# A nanobody against RuvC

The target is the crossover junction endodeoxyribonuclease RuvC from Alphaproteobacteria.

Target sequence: MRILGLDPSLSSTGWGIIEVESNRMRYVADGYIKTDAKMNIADRLAVIHNCLNEVLAAYRPDEAAIEQVFLNDNPTSTIKLGMARGVVILAPSLFGITVTEYEPNKIKKAVVGVGKAAKNQVETMVKILLPGCRPKNNDSSDALAIAICHFNNRGIRKLGGGS

Starting nanobody, numbered sequentially along the chain: QVQLQESGGGLVQAGGSLRLSCAGSGRTSSIVLTAWFRQAPGKEREFVSSILLAGDYTVYRDSVKGRFTIARDNAANAVYLQMNSLKPEDTAVYYCAAKLNLLGPWYWGQGTQVTVSS

This is the structural model for those sequences.
């Protein structure tokens, strides 16, 4: 089965895909979706939606994961992130893929063993945990970290009767 | 709490058509997304099609696009799947599923058998 990790951003949405077989994870792919800041917001969201649909069609993930957001001191930045998150949640949902949210500290802890890890520590551990992985940039590396977090936590969530 | 009941399954020859219906009861006004899944013997359950009810936006698995149509029947409070140009590989148990919010769980019907003979 395949897990899609998603790091939403209006300017550069990261995505990463891992394969899960026999309680082991394997790198499949990673990338990012850039939009031009000079475009109006609706067109930027359409780019994210259309590109993410191509990723979903090409790799057919079974489950998806996203980083949880918290309010910050910049309301405009928070609103723009919320818009990008809406599209990023909607696209896999329309393909019948459940999206699970994880706190930032939980994601870092899952990859490096501590919640307050430096950014370079996260990328380094992603490369170690996913042999053969060369992340395209920091956004796709963060997306792979989110997928790894979901791999570590998905077993607990399978106690219910639903799919 | 929503309950779903599929109907319209059966045996059909290749190239034929069937219409599946998904009727809901309970908190049906809260449904935001309805989908069809299918499961062939010995295979994992797979996505077929979905409809986002607040605008009838539809999505299809590539292998059924152009042959299957998902739509809402507002009068019957139901969602249907029109299946045309059926192939033997479409043989499966078809499940209706609904979400009351996109981050929530699926609520499943019991399934209806579709068998396509060659």
């Amino acid at each position: 089965m395949r897990i899609l990790g998603l790091d939403p951003s209006l300017s550069s949405t990261g995505w990463g895909i891992i394969e899960v077989e026999s309680n082991r994870m394997r790198y499949v792919a990673d990338g990012y979706i850039k939009t031009d800041a000079k475009m109006n917001i609706a067109d930027r969201l359409a780019v994210i939606h259309n590109c993410l649909n191509e990723v979903l069609a090409a790799y057919r993930p079974d489950e998806a994961a996203i980083e949880q957001v918290f309010l910050n001191d910049n309301p405009t930045s928070t609103i723009k992130l919320g818009m990008a998150r809406g599209v990023v949640i909607l696209a896999p949902s329309l393909f019948g893929i459940t999206v699970t949210e994880y706190e930032p500290n939980k994601i870092k802890k899952a990859v490096v063993g501590v919640g307050k890890a430096a950014k370079n520590q996260v990328e380094t551990m992603v490369k170690i945990l996913l042999p053969g992985c060369r992340p395209k940039n920091n956004d796709s590396s963060d997306a792979l970290a989110i997928a790894i977090c979901h791999f570590n936590n998905r077993g607990i969530r399978k106690l219910g009767g639903g799919s | 709490q929503v309950q779903l009941q599929e109907s319209g399954g059966g045996l059909v020859q290749a190239g034929g058509s069937l219409r599946l219906s998904c009727a809901g009861s309970g908190r049906t006004s809260s449904i935001v997304l309805t989908a069809w899944f299918r499961q062939a013997p010995g295979k994992e359950r797979e996505f077929v099609s979905s409809i986002l009810l607040a605008g009838d936006y539809t999505v299809y698995r590539d292998s059924v696009k152009g042959r299957f149509t998902i739509a809402r029947d507002n009068a019957a409070n139901a969602v249907y799947l029109q299946m045309n140009s059926l192939k033997p590989e479409d043989t499966a148990v078809y499940y209706c599923a609904a979400k009351l919010n996109l981050l929530g769980p699926w609520y499943w019907g019991q399934g209806t058998q579709v068998t396509v003979s060659s």

All structures and binding outcomes described here come from computation, and none has been measured.

## CDR1, CDR2 and the helix at L94

The first variant, L33I + S50D + Y57V, scores far below the starting design. Before the edits, L33 in CDR1 only grazes the target's S93 and L94, near the end of a helix. In CDR2, S50 hydrogen-bonds to the backbone of L94, and Y57 rests against the same residue. Afterwards the model cannot place the nanobody with confidence. Aspartate may be a poor partner for that backbone, and valine may be too short to replace tyrosine, but this variant cannot separate the edits. The starting design remains the working design.

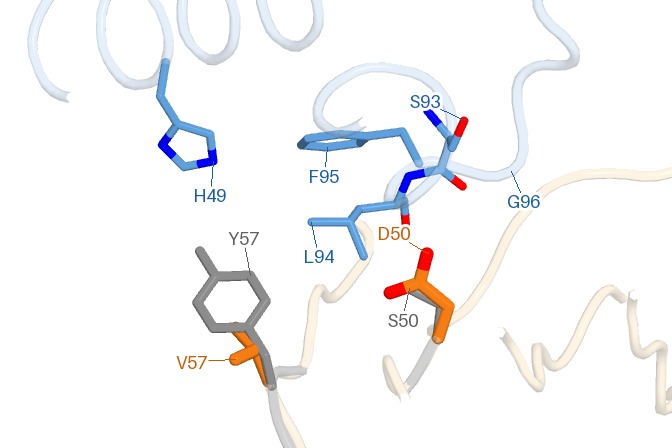
Y57V and S50D, laid onto the earlier pose near the target's S93, L94 and F95, with old side chains in gray, new ones in orange and target residues in blue. Only one of the repeated predictions is pictured each time, with dashes for its possible hydrogen bonds; only those that persist from model to model count as bonds in the text.

## CDR3 beside G96 and V99

With S29D + L33I + W106R, the modelled interface improves. In CDR3, W106 simply lies against the target's loop residue G96. R106 keeps that contact and adds hydrogen bonds to the G96 backbone and to T98, as suits a long side chain tipped with donors. I33 now packs against the target's L94, while binder position 29 has no lasting contact before or after. The gain comes despite binder E44 approaching the like-charged target D62, and cannot yet be assigned to one edit. All three enter the working design. Keeping I33 here also shifts suspicion for the first result toward the CDR2 edits.

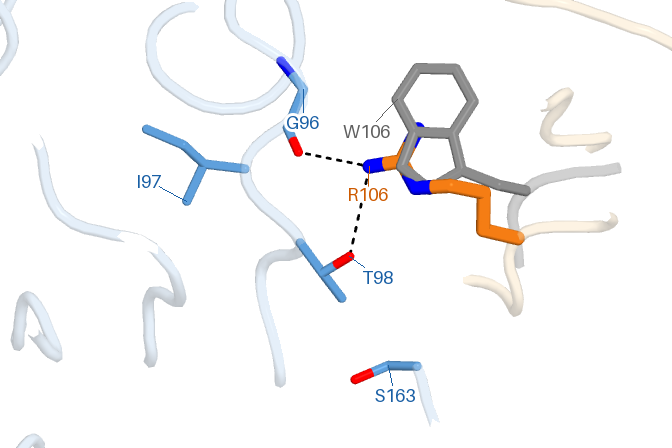
W106R beside the target's G96, I97 and T98.

L103G + R106W is expected to be a much weaker binder than the working design. L103, in CDR3, lies across the target's helix residue I89 and strand residues V99 and E101. Glycine removes that side chain and loosens the backbone, while tryptophan replaces the arginine that bonds to G96 and T98. No reliable pose emerges, possibly because two anchors go at once, and neither edit is kept.

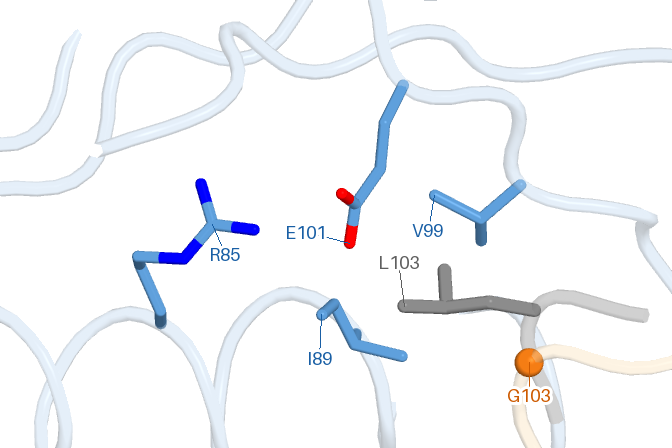
L103G near the target's I89, V99 and E101.

## The helix face from I89 to F95

On its own, Y57Q scores far below the working design. The tyrosine ring offers the target's L94 a broad, mostly nonpolar surface, whereas glutamine is slimmer and more polar. The variant has no dependable pose, so there are no new contacts to inspect. A reasonable inference is that this particular design relies on the ring's packing, and Y57 stays for now.

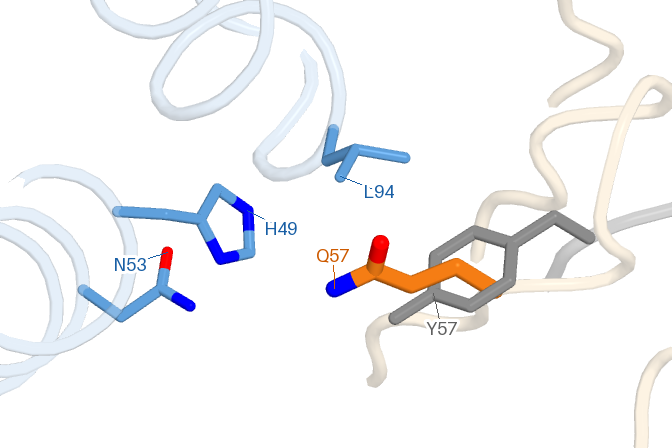
Y57Q with the target's H49, N53 and L94.

Under Y57E + L102N, the modelled interface deteriorates sharply. Y57 covers the target's L94, and L102 in CDR3 leans on neighboring S93. The edits bring a charge and a polar amide to a largely hydrophobic helix face, and the model no longer settles on a complex. Such groups are costly to bury without hydrogen-bond partners, which may explain the result, though either edit could be responsible. Both are dropped.

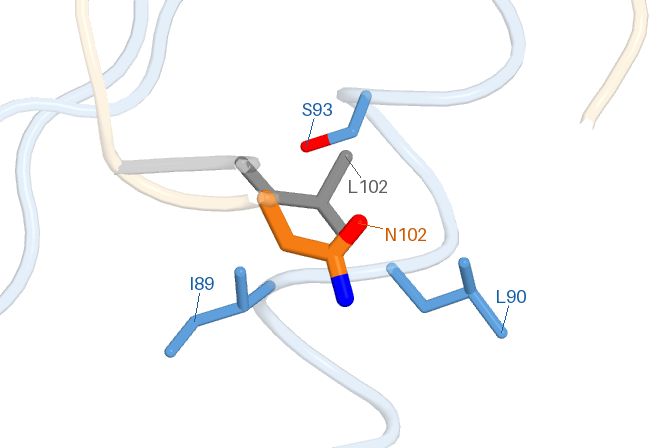
L102N, laid onto the earlier pose beside the target's I89, L90 and S93.

The variant I33T + V59I also scores far below the working design. I33 touches the target's L94, and V59 in CDR2 sits against both L94 and F95. Threonine shrinks the first side chain and adds a hydroxyl, while isoleucine enlarges the second by one carbon. Lost packing or crowding could each be at work, but with no trustworthy pose, the contacts do not explain why such modest edits cost so much. I33 and V59 remain.

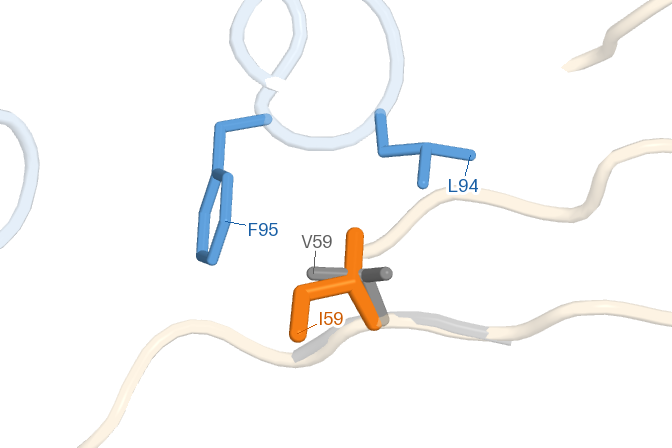
V59I, laid onto the earlier pose next to the target's L94 and F95.

I33V + S50R + L103D is expected to be a far weaker binder, and is set aside. Valine trims a side chain that meets the target's L94, and arginine replaces the small serine bonded to its backbone. Aspartate puts a negative charge where leucine meets the target's I89, V99 and acidic E101. That looks unfavorable both for burial and for charge, but the binding mode becomes uncertain and any of the edits may contribute.

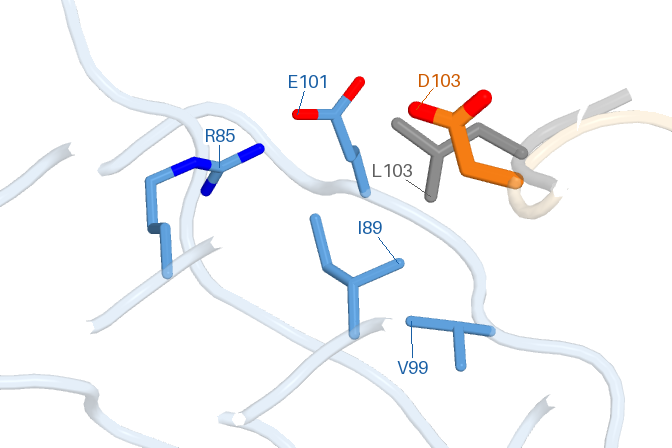
L103D, laid onto the earlier pose among the target's R85, I89, V99 and E101.

With S50R + L102F, the modelled interface deteriorates severely, and the working design stands. Both side chains grow, at positions that contact the target's L94 backbone and S93 respectively, and no convincing complex is found. Arginine can donate hydrogen bonds, but from much farther out than serine, so it may not fit at position 50. The phenylalanine ring could equally crowd the helix.

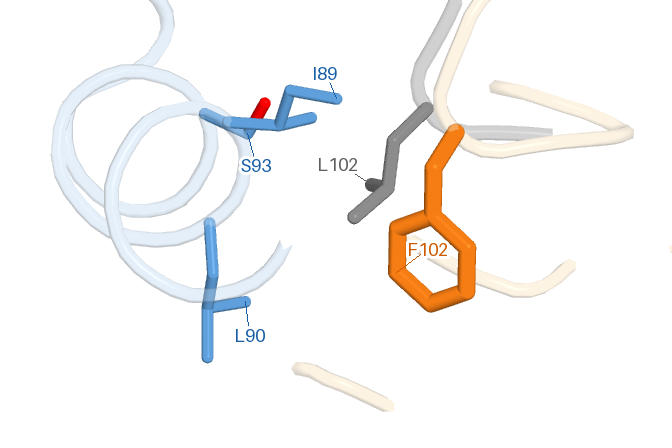
L102F, laid onto the earlier pose by the target's I89, L90 and S93.

## The loop at T98 and the neighboring helix and strand

The single reversion R106W scores below the working design and is not kept. Tryptophan still lies against the target's G96, but the hydrogen bonds to the G96 backbone and T98 disappear, as does a salt bridge between binder D62 and target R60. Binder L102 moves from S93 to I89, I33 gains S93, and L52 gains L90, yet this extra packing does not compensate.

This isolates a benefit of arginine at 106, probably through its polar contacts. Since the reversion alone preserves a pose, it also implicates L103G in the much larger drop seen with L103G + R106W.

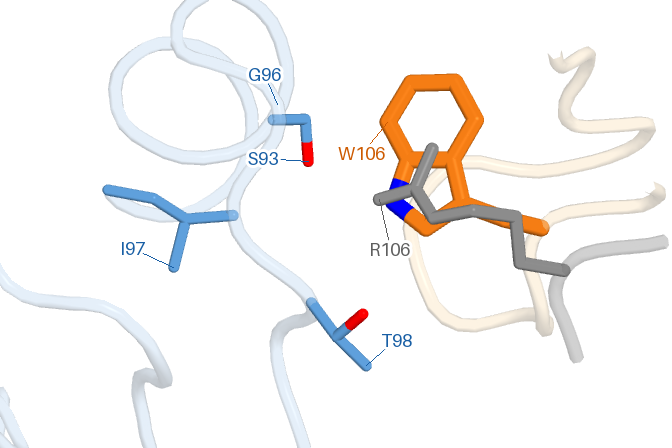
R106W with the target's S93, G96, I97 and T98.

S50L + L103I is expected to be a much weaker binder, so neither edit goes forward. Leucine at 50 has no hydroxyl to bond with the target's L94 backbone. Isoleucine at 103 stays hydrophobic but branches closer to the main chain, which could alter its fit against the target's I89 and V99. The model offers no firm pose, so it remains unclear whether the lost bond or the altered shape matters more.

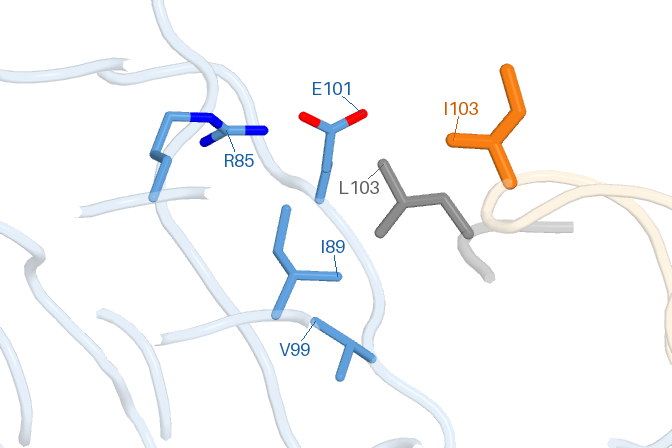
L103I, laid onto the earlier pose near the target's I89, V99 and E101.

For L102E + L103I + R106S, all in CDR3, the modelled interface deteriorates drastically. Glutamate brings a charge to the contact with the target's S93, isoleucine reshapes the contact with I89 and V99, and serine is probably too short to reproduce arginine's bonds to G96 and T98. With the loop's contacts altered together, the nanobody has no credible placement and no single cause can be named. The edits are discarded.

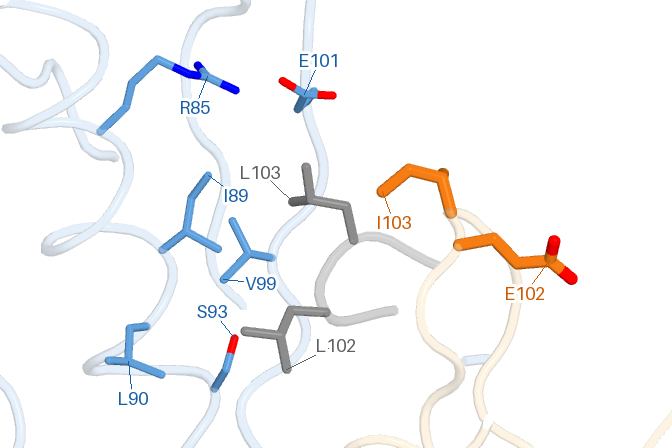
L103I and L102E, laid onto the earlier pose by the target's I89, S93 and V99.

The CDR2 pair S50A + L52K scores far below the working design and is also discarded. Alanine removes the hydroxyl that bonds to the target's L94 backbone, and lysine puts a charge where L52 touches L94. Again the pose is unresolved. Small, large, acidic and basic replacements for S50 have all accompanied large drops. This suggests that its hydrogen bond matters, although S50 is never edited alone.

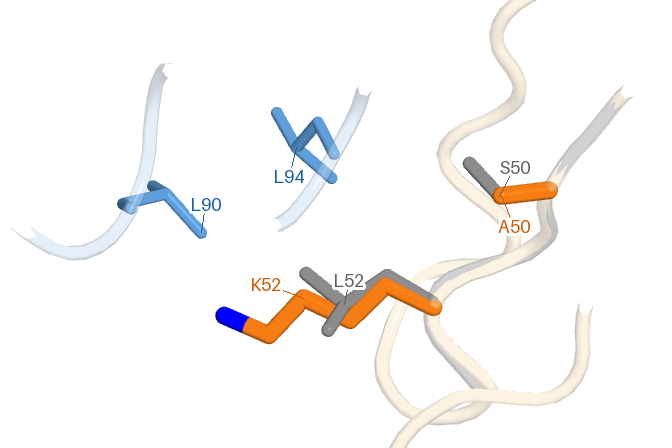
L52K and S50A, laid onto the earlier pose beside the target's L90 and L94.

## Around L90 and the rim of the interface

With K99L alone, the nanobody is expected to be a stronger binder. In CDR3, the binder's K99 barely reaches the target's T98, and the new leucine only brushes S93, so direct contact explains little. The clearer changes are nearby: binder L102 trades S93 for the hydrophobic I89 and L90, and I33 picks up S93. Replacing a charged side chain may let the loops settle better against the helix. L99 joins the working design.

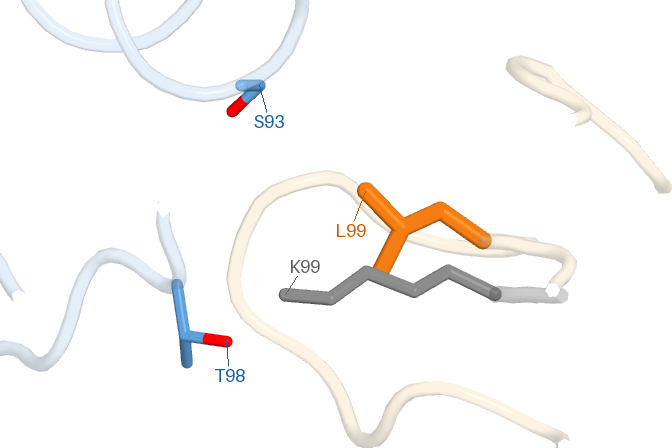
K99L near the target's S93 and T98.

Next, Y57Q + N101D scores above the working design, and both edits are carried forward. Q57 packs against the target's L94 as tyrosine did, and position 101 in CDR3 makes no persistent contact as either residue. Elsewhere, binder L52 gains the target's L90, L103 loses its contact with target E101, and binder E44 no longer sits close to the like-charged target D62.

Y57Q alone caused a large drop earlier, so its effect evidently depends on context. The binder now has both L99 and D101, and either might make glutamine acceptable. An aromatic ring is therefore not always needed at 57, but nothing shows that glutamine itself supplies the gain.

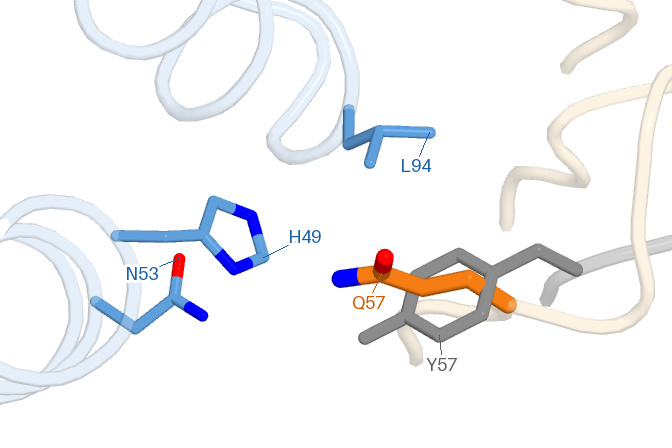
Y57Q with the target's H49, N53 and L94.

After L52F, the modelled interface deteriorates greatly. The CDR2 leucine rests on the target's L90, and with phenylalanine the model loses confidence in the pose. Both side chains are hydrophobic, so size or shape is the likely cause: a rigid ring may not fit where leucine does. The working design keeps L52.

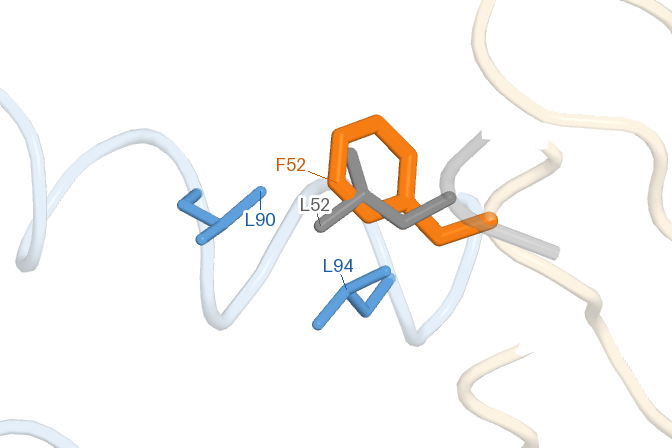
L52F beside the target's L90 and L94.

L99I + P105N is expected to be a far weaker binder and is not adopted. Within CDR3, L99 only skims the target's S93 and P105 has no sustained contact, yet the variant cannot be placed reliably. Direct contacts do not account for this. Removing proline's backbone restraint, or moving the branch point at 99, may disturb the loop that presents L102, L103 and R106.

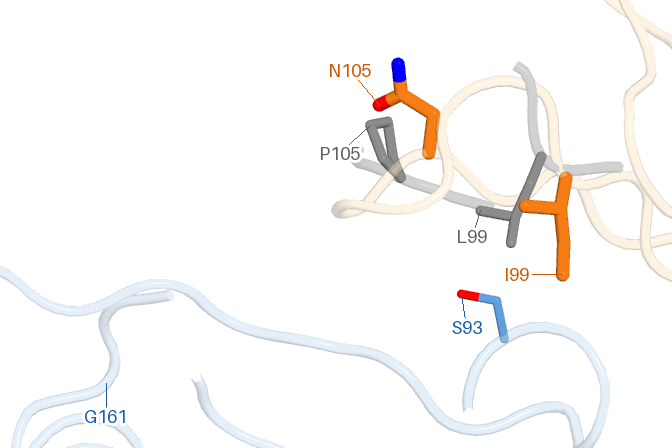
L99I and P105N with the target's S93 and G161.

## The whole complex

The best design overall carries S29D + L33I + Y57Q + K99L + N101D + W106R. It scores far above the starting design, though its predicted interface is only moderately confident.

Final sequence: QVQLQESGGGLVQAGGSLRLSCAGSGRTDSIVITAWFRQAPGKEREFVSSILLAGDQTVYRDSVKGRFTIARDNAANAVYLQMNSLKPEDTAVYYCAALLDLLGPRYWGQGTQVTVSS

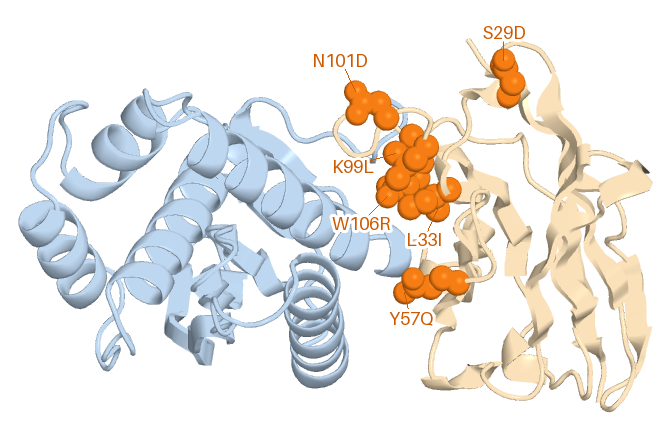
The final complex, with the target in pale blue, the binder in pale orange and side chains that differ from the start as orange spheres.

## What RuvC wants from a binder

The predictions favor well-fitted aliphatic side chains along the target's helix from I89 to F95. Binder I33 meets S93 and L94, L52 meets L90, V59 meets L94 and F95, L102 meets I89 and L90, and L103 bridges I89 and V99. The framework residues F37 and F47, never edited, cover G96, with F47 also on F95. At 57, either tyrosine or glutamine can lie against L94, depending on the rest of the binder.

The favored polar contacts come from a small hydroxyl at 50 for the L94 backbone and a long donor, arginine, at 106 for T98. Binder D62 adds a salt bridge to target R60. At 99, leucine is preferred to lysine despite hardly touching the target.

The predictions argue against an aromatic ring at 52 and against tryptophan in place of R106. Less certainly, because the edits come in groups, they discourage replacing S50, putting charges at 52, 102 or 103, removing the side chain at 103, and disturbing CDR3 at L99 and P105. Even conservative swaps appear in variants that drop sharply, so shape seems to matter here alongside hydrophobicity.